# Reviewing a helical minibinder against a DUF29 family protein

A helical phenylalanine, set among aliphatic side chains, is the landmark of this site on a DUF29 family protein from Cytophagales. Tyrosines and glutamates fill out much of the surrounding surface. All structures and binding effects described here are computed rather than measured.

Target sequence: MKRNWDELTATSYTDTVAELQATLEEKDYEQVAEGLQTLFSSISQELKRALRSQLSRLMMHIIKWKIQPEKRSGSWAVSILDARENIEEIMAEKPSLNQQYLAEIWEKTFAQATRKAEEETQQSSKLDRLTWQEVFDDEYSILKK

Starting binder, 63 residues: SMPKRIRKILRQMLEIAKAAIFEVKIKKMNSEDDEEKEELQELIDKLEKMVKKLEKELDDSEN

Structure prediction before any mutation:
């Protein structure tokens, strides 16, 4: 029996695995191979999308931090810390999503984050770029030193 | 969390792939048709490649 593995993986990974089990019980090994390949590719794309989303969130909050210093909050600081942690977690789970991959998506993600920050603040950011240090190393905190 | 859910799915995929390889190897051993044996070997190779991908992802995520 020929299955629509793309549709299944778009719906639920758990349901896709259940269907793979059923396909194996039917001894349709060609479809097992196709379904495994499709599911693996879908998981990789989900992790790529999650990584891009977290980088955009991280950059957007850093941009807001820089253009609206009077509105800096613990919520923004936590959002930066959480996004950094999420990015590190994704990269540890899938090592091919590394610093080189982040560099490949950097400029497009920065442009997206800039548009979001400008829409939320109703201000021009006037930032041309963000550096690796600004995104991953600099401290963003409201705590007095 | 996504990493824990993903690891569970990958482990299930690995078990399915290994079970499929075992059964296809038995089918190939019992086949009397050389063309069928070649087709079954190609399927085994595809499944073994998937096992390698899955094992790599799981080893990296656990260490």

The binder's first helix lays Met13 against target Leu36, Leu39 and Phe40, and Ile9 against target Tyr13 and Val17. Its second helix meets target Phe40 through Met50, Lys53, Leu54 and Glu57. This design begins as the current lead, from which each mutant is made.

## Arg5Glu, Glu23Ile and Met50His

The mutant with glutamate in place of Arg5, isoleucine in place of Glu23 and histidine in place of Met50 is predicted to bind far less tightly than the current lead. No reliable complex emerges. Arg5 had no steady partner, whereas Glu23 bonded to target Lys27 and Tyr29, and Met50 covered target Leu36, Gln37 and Phe40. Polar histidine may suit that largely greasy patch poorly.

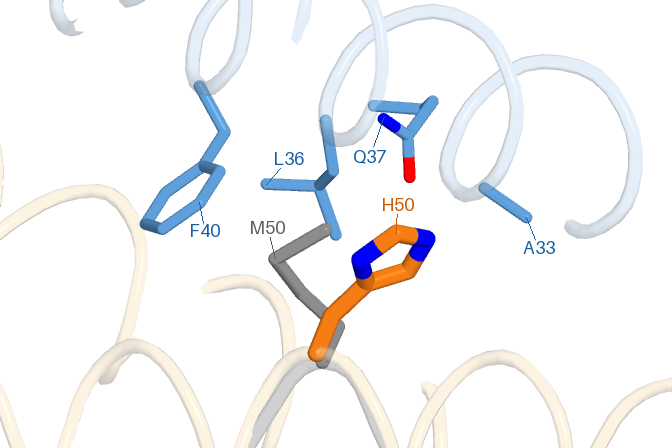
Histidine in place of Met50 beside target Leu36, Gln37 and Phe40, with the old side chain gray, the new one orange and target residues blue. The close-ups each come from a single predicted structure, whose polar contacts are dashed; only those that persist from model to model count as bonds in the text.

## Ala17Gly, Val24Thr and Lys53Glu

As modelled, glycine in place of Ala17, threonine in place of Val24 and glutamate in place of Lys53 probably leave the binder holding more tightly. Gly17 still grazes target Leu36, Thr24 eases off target Tyr29, and Ala19 gains target Leu24. Glu53 rests on target Phe40 as lysine did, so the contacts offer no clear cause. This becomes the current lead.

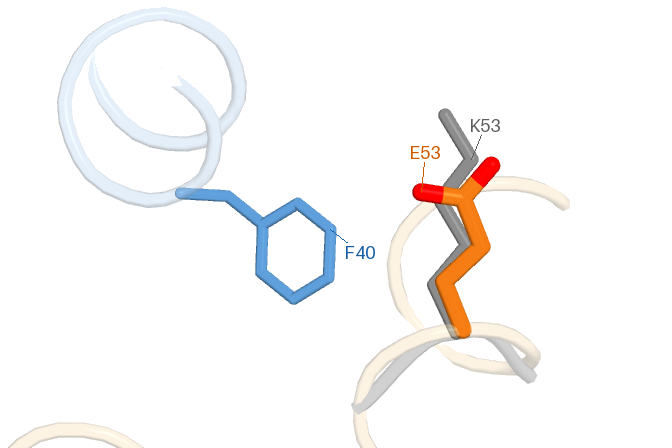
Glutamate in place of Lys53 beside target Phe40.

## Leu10Phe and Glu23Ile

Phenylalanine in place of Leu10 and isoleucine in place of Glu23 are expected to leave the complex about as strong. The ring keeps target Phe40 and adds target Ile43, while Ile23 still leans on target Tyr29 but cannot hydrogen-bond to it. The effects may be small or may cancel, and neither substitution is kept.

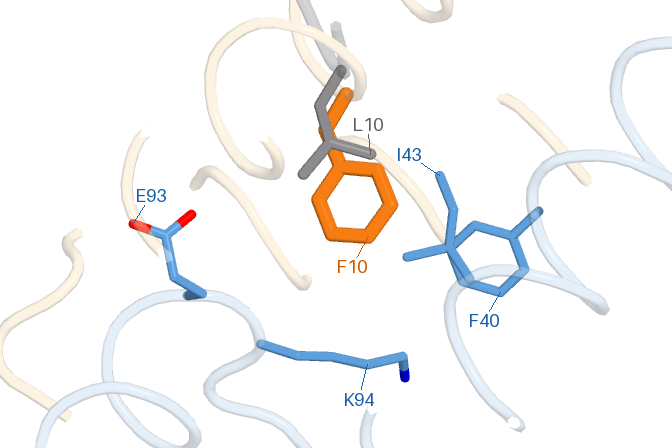
Phenylalanine in place of Leu10 near target Phe40 and Ile43.

## Arg7Lys and Ala20Asp

With lysine in place of Arg7 and aspartate in place of Ala20, the binder ranks far below the current lead in predicted binding. Position 7 loses only a glancing contact with target Ala92. Ala20 lay near target Leu24, Tyr29 and Val32, but Asp20 pairs with target Lys94 in a different binding orientation. The original hydrophobic niche plausibly rejects a charge.

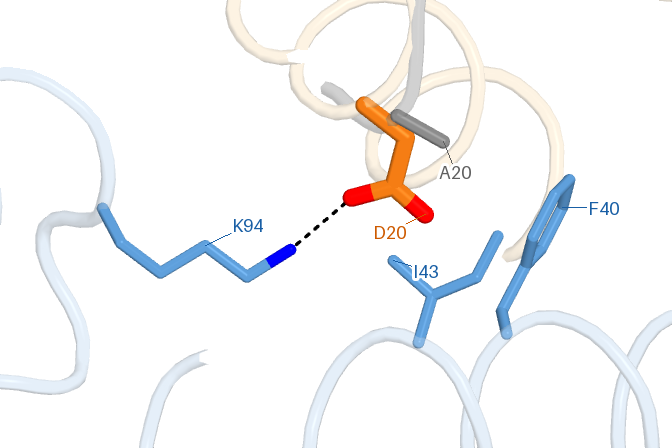
Aspartate in place of Ala20 near target Phe40, Ile43 and Lys94, with the old binder overlaid on the new pose.

## Lys46His, Met50Ile and Glu53Met

The mutant with histidine in place of Lys46, isoleucine in place of Met50 and methionine in place of Glu53 is predicted to bind less tightly. On the second helix, His46 loosens the contact with target Ala33, while Met53 retains target Phe40. Ile50 meets target Ala33 and Leu36 but gives up target Gln37 and Phe40, perhaps because it lacks methionine's reach.

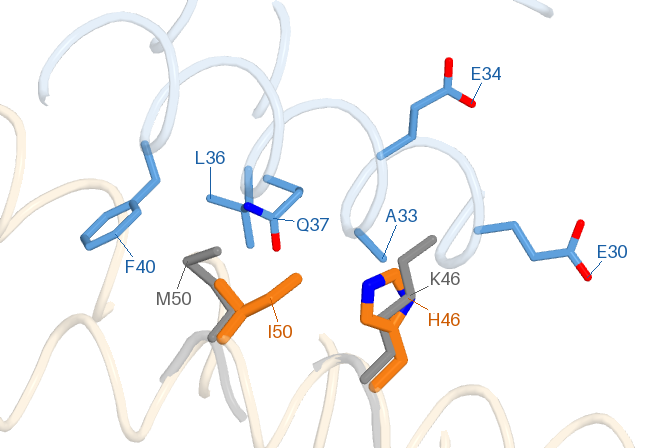
Isoleucine in place of Met50 and histidine in place of Lys46 near target Ala33, Leu36, Gln37 and Phe40.

## Leu10Ala and Leu43Gly

Alanine in place of Leu10 and glycine in place of Leu43 leave the computed binding much weaker. Position 10 lets go of target Phe40, as does Glu57, and position 43 leaves target Tyr29 and Glu30. Lost packing on both helices, with glycine's poor helix propensity, may outweigh a new salt bridge from Arg7 to target Glu93.

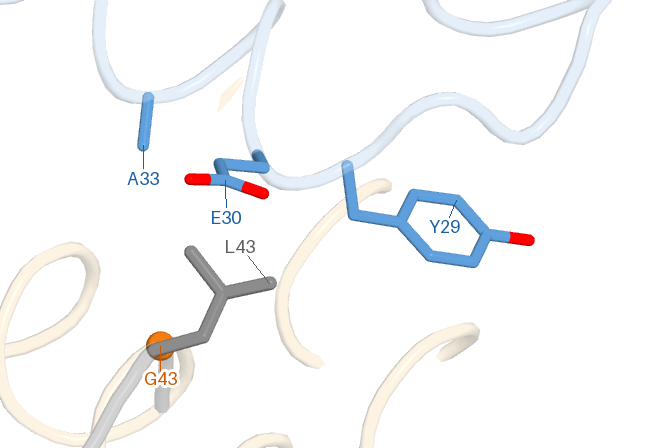
Glycine in place of Leu43 near target Tyr29, Glu30 and Ala33.

## Pro3Tyr and Ala20Trp

Tyrosine in place of Pro3 and tryptophan in place of Ala20 are expected to weaken the complex greatly. The binder can no longer be placed with confidence. Pro3 had rested on target Glu93, and the space around Ala20, bounded by target Leu24, Tyr29 and Val32, is probably too small for an indole.

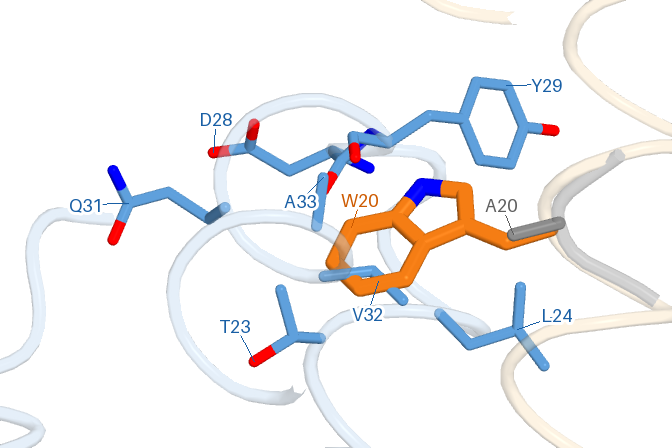
Tryptophan in place of Ala20, overlaid on the earlier design's pose, near target Leu24, Tyr29 and Val32.

## Pro3Leu and Glu23Asn

With leucine in place of Pro3 and asparagine in place of Glu23, the binder is predicted to rank above the current lead. Leu3 adds target Glu89 to its contact with target Glu93, and Asn23 stays on target Tyr29 without the hydrogen bond. Ile6 shifts from target Tyr13 to target Leu47, and Arg7 pairs with target Glu93, suggesting that the start of the first helix seats better. Both substitutions are carried forward.

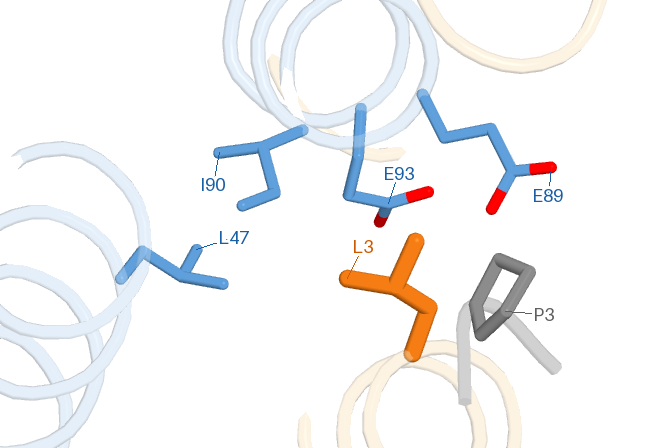
Leucine in place of Pro3 near target Leu47, Glu89 and Glu93.

## Arg7Val and Leu54Ala

The mutant with valine in place of Arg7 and alanine in place of Leu54 is predicted to bind far less tightly. Valine cannot keep the salt bridge to target Glu93. Ala54 only brushes target Phe40, which Met50 also leaves. Lost charge pairing, an uncovered ring or both could be responsible.

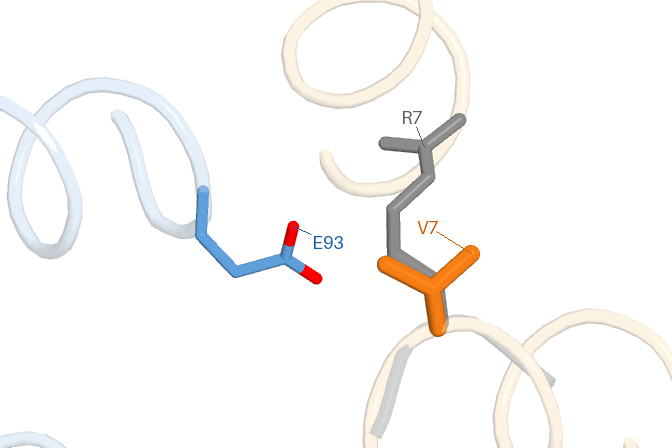
Valine in place of Arg7 beside target Glu93.

## Leu10Phe and Glu53Phe

As modelled, phenylalanine in place of both Leu10 and Glu53 probably leaves binding about as tight. Both rings retain target Phe40, and Phe10 also reaches target Ile43 and Lys94, while Arg7 loses its bridge to target Glu93. Extra aromatic bulk seems to bring no net benefit, and the current lead stands.

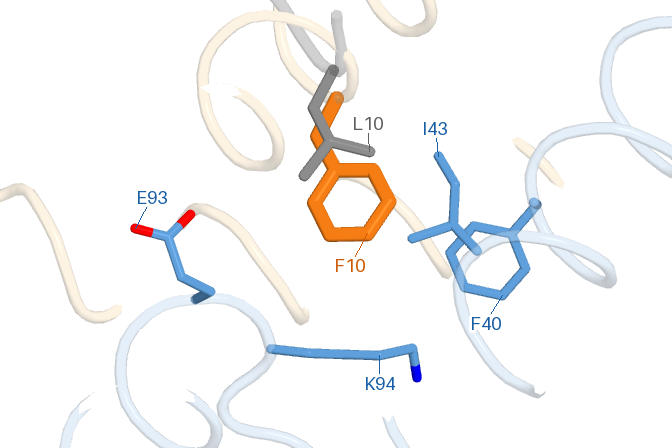
Phenylalanine in place of Leu10 near target Phe40, Ile43, Glu93 and Lys94.

## Ile6Met, Ile9Tyr and Glu57Asp

Methionine in place of Ile6, tyrosine in place of Ile9 and aspartate in place of Glu57 are expected to weaken the complex. Met6 keeps its partners and adds target Glu46, and Asp57 still pairs with target Lys94. Tyr9 trades packing against target Val17 for a hydrogen bond to target Thr14, possibly a poor exchange.

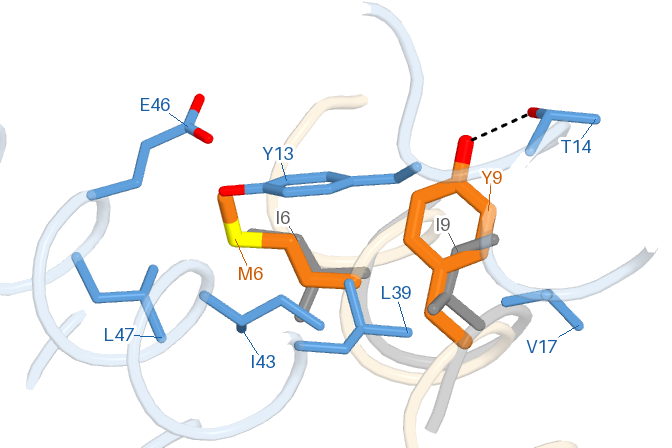
Tyrosine in place of Ile9 and methionine in place of Ile6 near target Tyr13, Thr14, Val17 and Leu47.

## Ile9Met and Glu53Trp

With methionine in place of Ile9 and tryptophan in place of Glu53, the binder ranks far below the current lead in predicted binding. There is no dependable structure to explain why. Flexible methionine may fit target Tyr13 and Val17 less snugly, or tryptophan may crowd target Phe40, although phenylalanine appeared tolerable there.

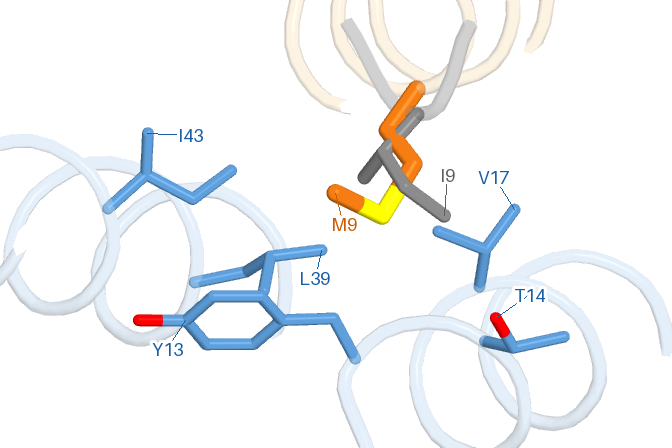
Methionine in place of Ile9 near target Tyr13, Val17 and Leu39.

## Ile9Leu and Glu57Lys

The mutant with leucine in place of Ile9 and lysine in place of Glu57 is predicted to bind far more weakly. Leu9 keeps target Tyr13 but loses target Val17. Lys57 turns a salt bridge with target Lys94 into a meeting of positive charges. Poorer shape matching and repulsion may both contribute.

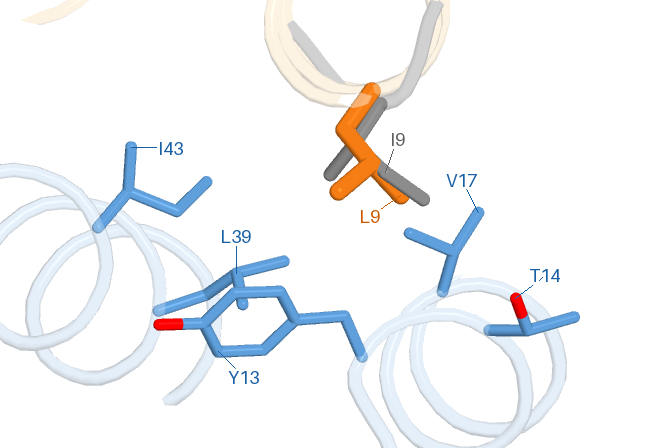
Leucine in place of Ile9 near target Tyr13 and Val17.

## Lys46Tyr and Glu57Asp

As computed, tyrosine in place of Lys46 and aspartate in place of Glu57 probably leave the binder holding about as tightly. Tyr46 exchanges a salt bridge with target Glu34 for a hydrogen bond to target Gln37. The shorter acid still reaches target Lys94, which may be enough. Neither substitution is kept.

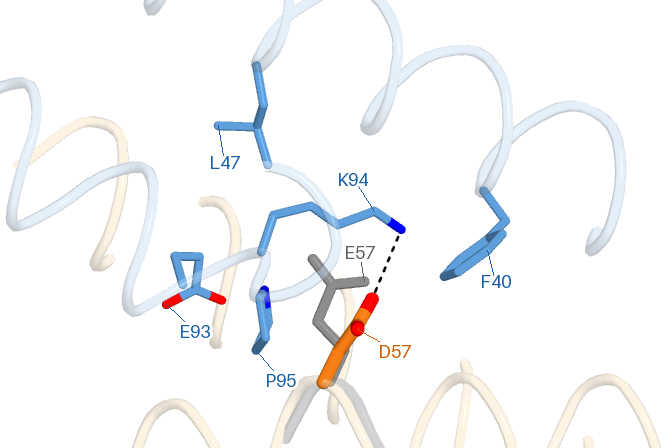
Aspartate in place of Glu57 near target Phe40, Glu93 and Lys94.

## Ile9Ser and Leu10Phe

Serine in place of Ile9 and phenylalanine in place of Leu10 are expected to weaken the complex. Small, polar Ser9 loses target Tyr13 and scarcely reaches target Val17. Phe10 again adds target Ile43, and Arg7 loses its salt bridge. Since the earlier Phe10 mutants held level, serine is the likelier cause.

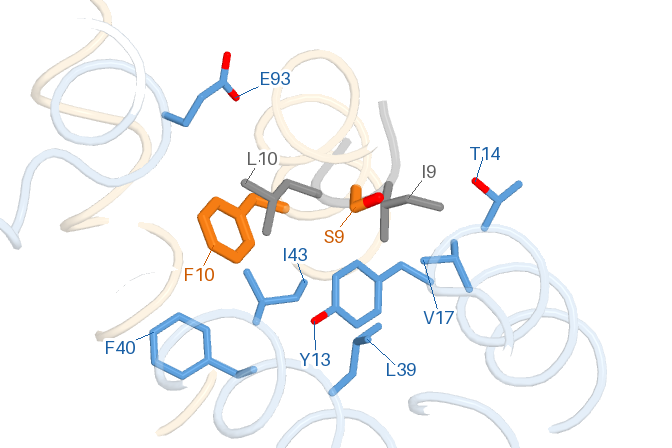
Phenylalanine in place of Leu10 and serine in place of Ile9 near target Tyr13, Val17, Phe40 and Ile43.

## Ile16Val and Glu57Asp

With valine in place of Ile16 and aspartate in place of Glu57, the binder is predicted to rank alongside the current lead, which stays. Packing against target Leu20 and Gln21 gives way to lighter, more scattered contacts, apparently at little cost. Asp57 keeps the bridge to target Lys94 and also meets target Phe40.

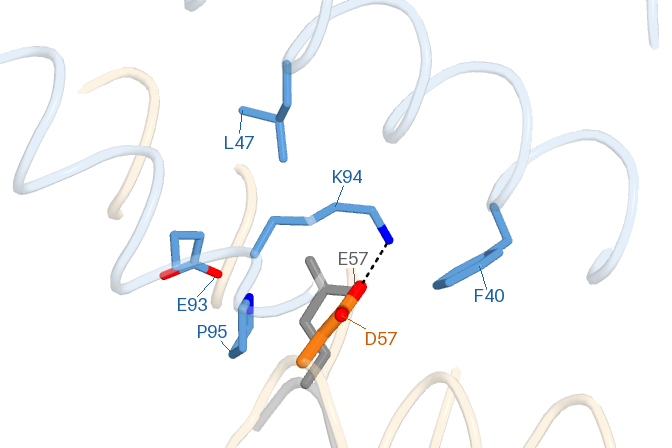
Aspartate in place of Glu57 beside target Phe40 and Lys94.

## Leu10Lys and Lys46Arg

The mutant with lysine in place of Leu10 and arginine in place of Lys46 is predicted to bind more tightly than the current lead. Lys10 leaves target Phe40 for target Glu93, forming a salt bridge and a hydrogen bond to its backbone. Arg46 leaves target Ala33 and Glu34 to pair with target Glu30. Either may match the site's acidic edges better, and both are kept.

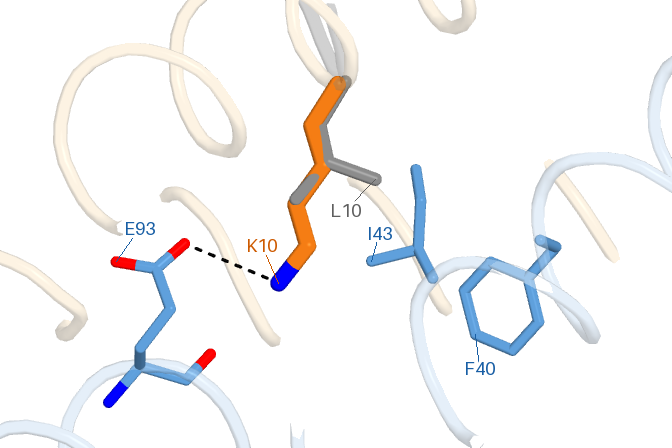
Lysine in place of Leu10 near target Phe40, Ile43 and Glu93.

## What the target wants from a binder

That last mutant is the best design overall, predicted to bind far better than the start. It carries Leu3, Lys10, Gly17, Asn23, Thr24, Arg46 and Glu53.

Final binder: SMLKRIRKIKRQMLEIGKAAIFNTKIKKMNSEDDEEKEELQELIDRLEKMVKELEKELDDSEN

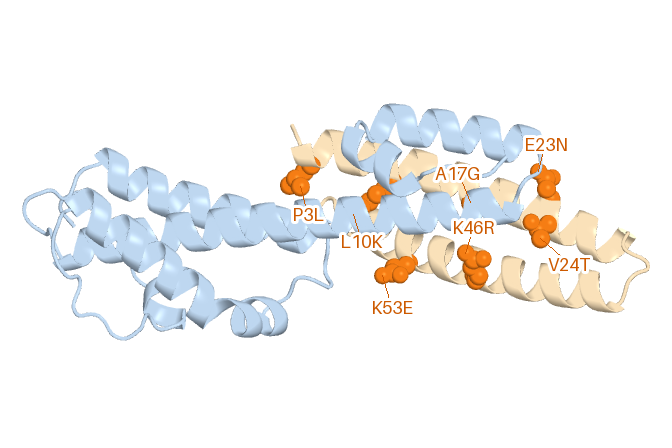
The whole final complex, with the target pale blue, the binder pale orange and side chains that differ from the start as orange spheres.

Every mutant combines substitutions, so preferences at single positions are inferences. The predictions favor a hydrophobic center: binder Met13 and Leu54 on target Phe40, Met50 on target Leu36, and Leu43 on target Tyr29. They favor isoleucine at binder position 9, against target Tyr13 and Val17, since every mutant replacing it falls behind. Binder position 20 appears to need a small, uncharged side chain.

Around that center they favor complementary charges: binder Arg7 and Lys10 facing target Glu93, Arg46 facing target Glu30, and either acid at binder position 57 facing target Lys94. They disfavor bulk or an acid at binder position 20, lysine at 57, and trimming the leucines at 43 or 54. Phenylalanine at binder position 10 adds contacts without a predicted gain in affinity.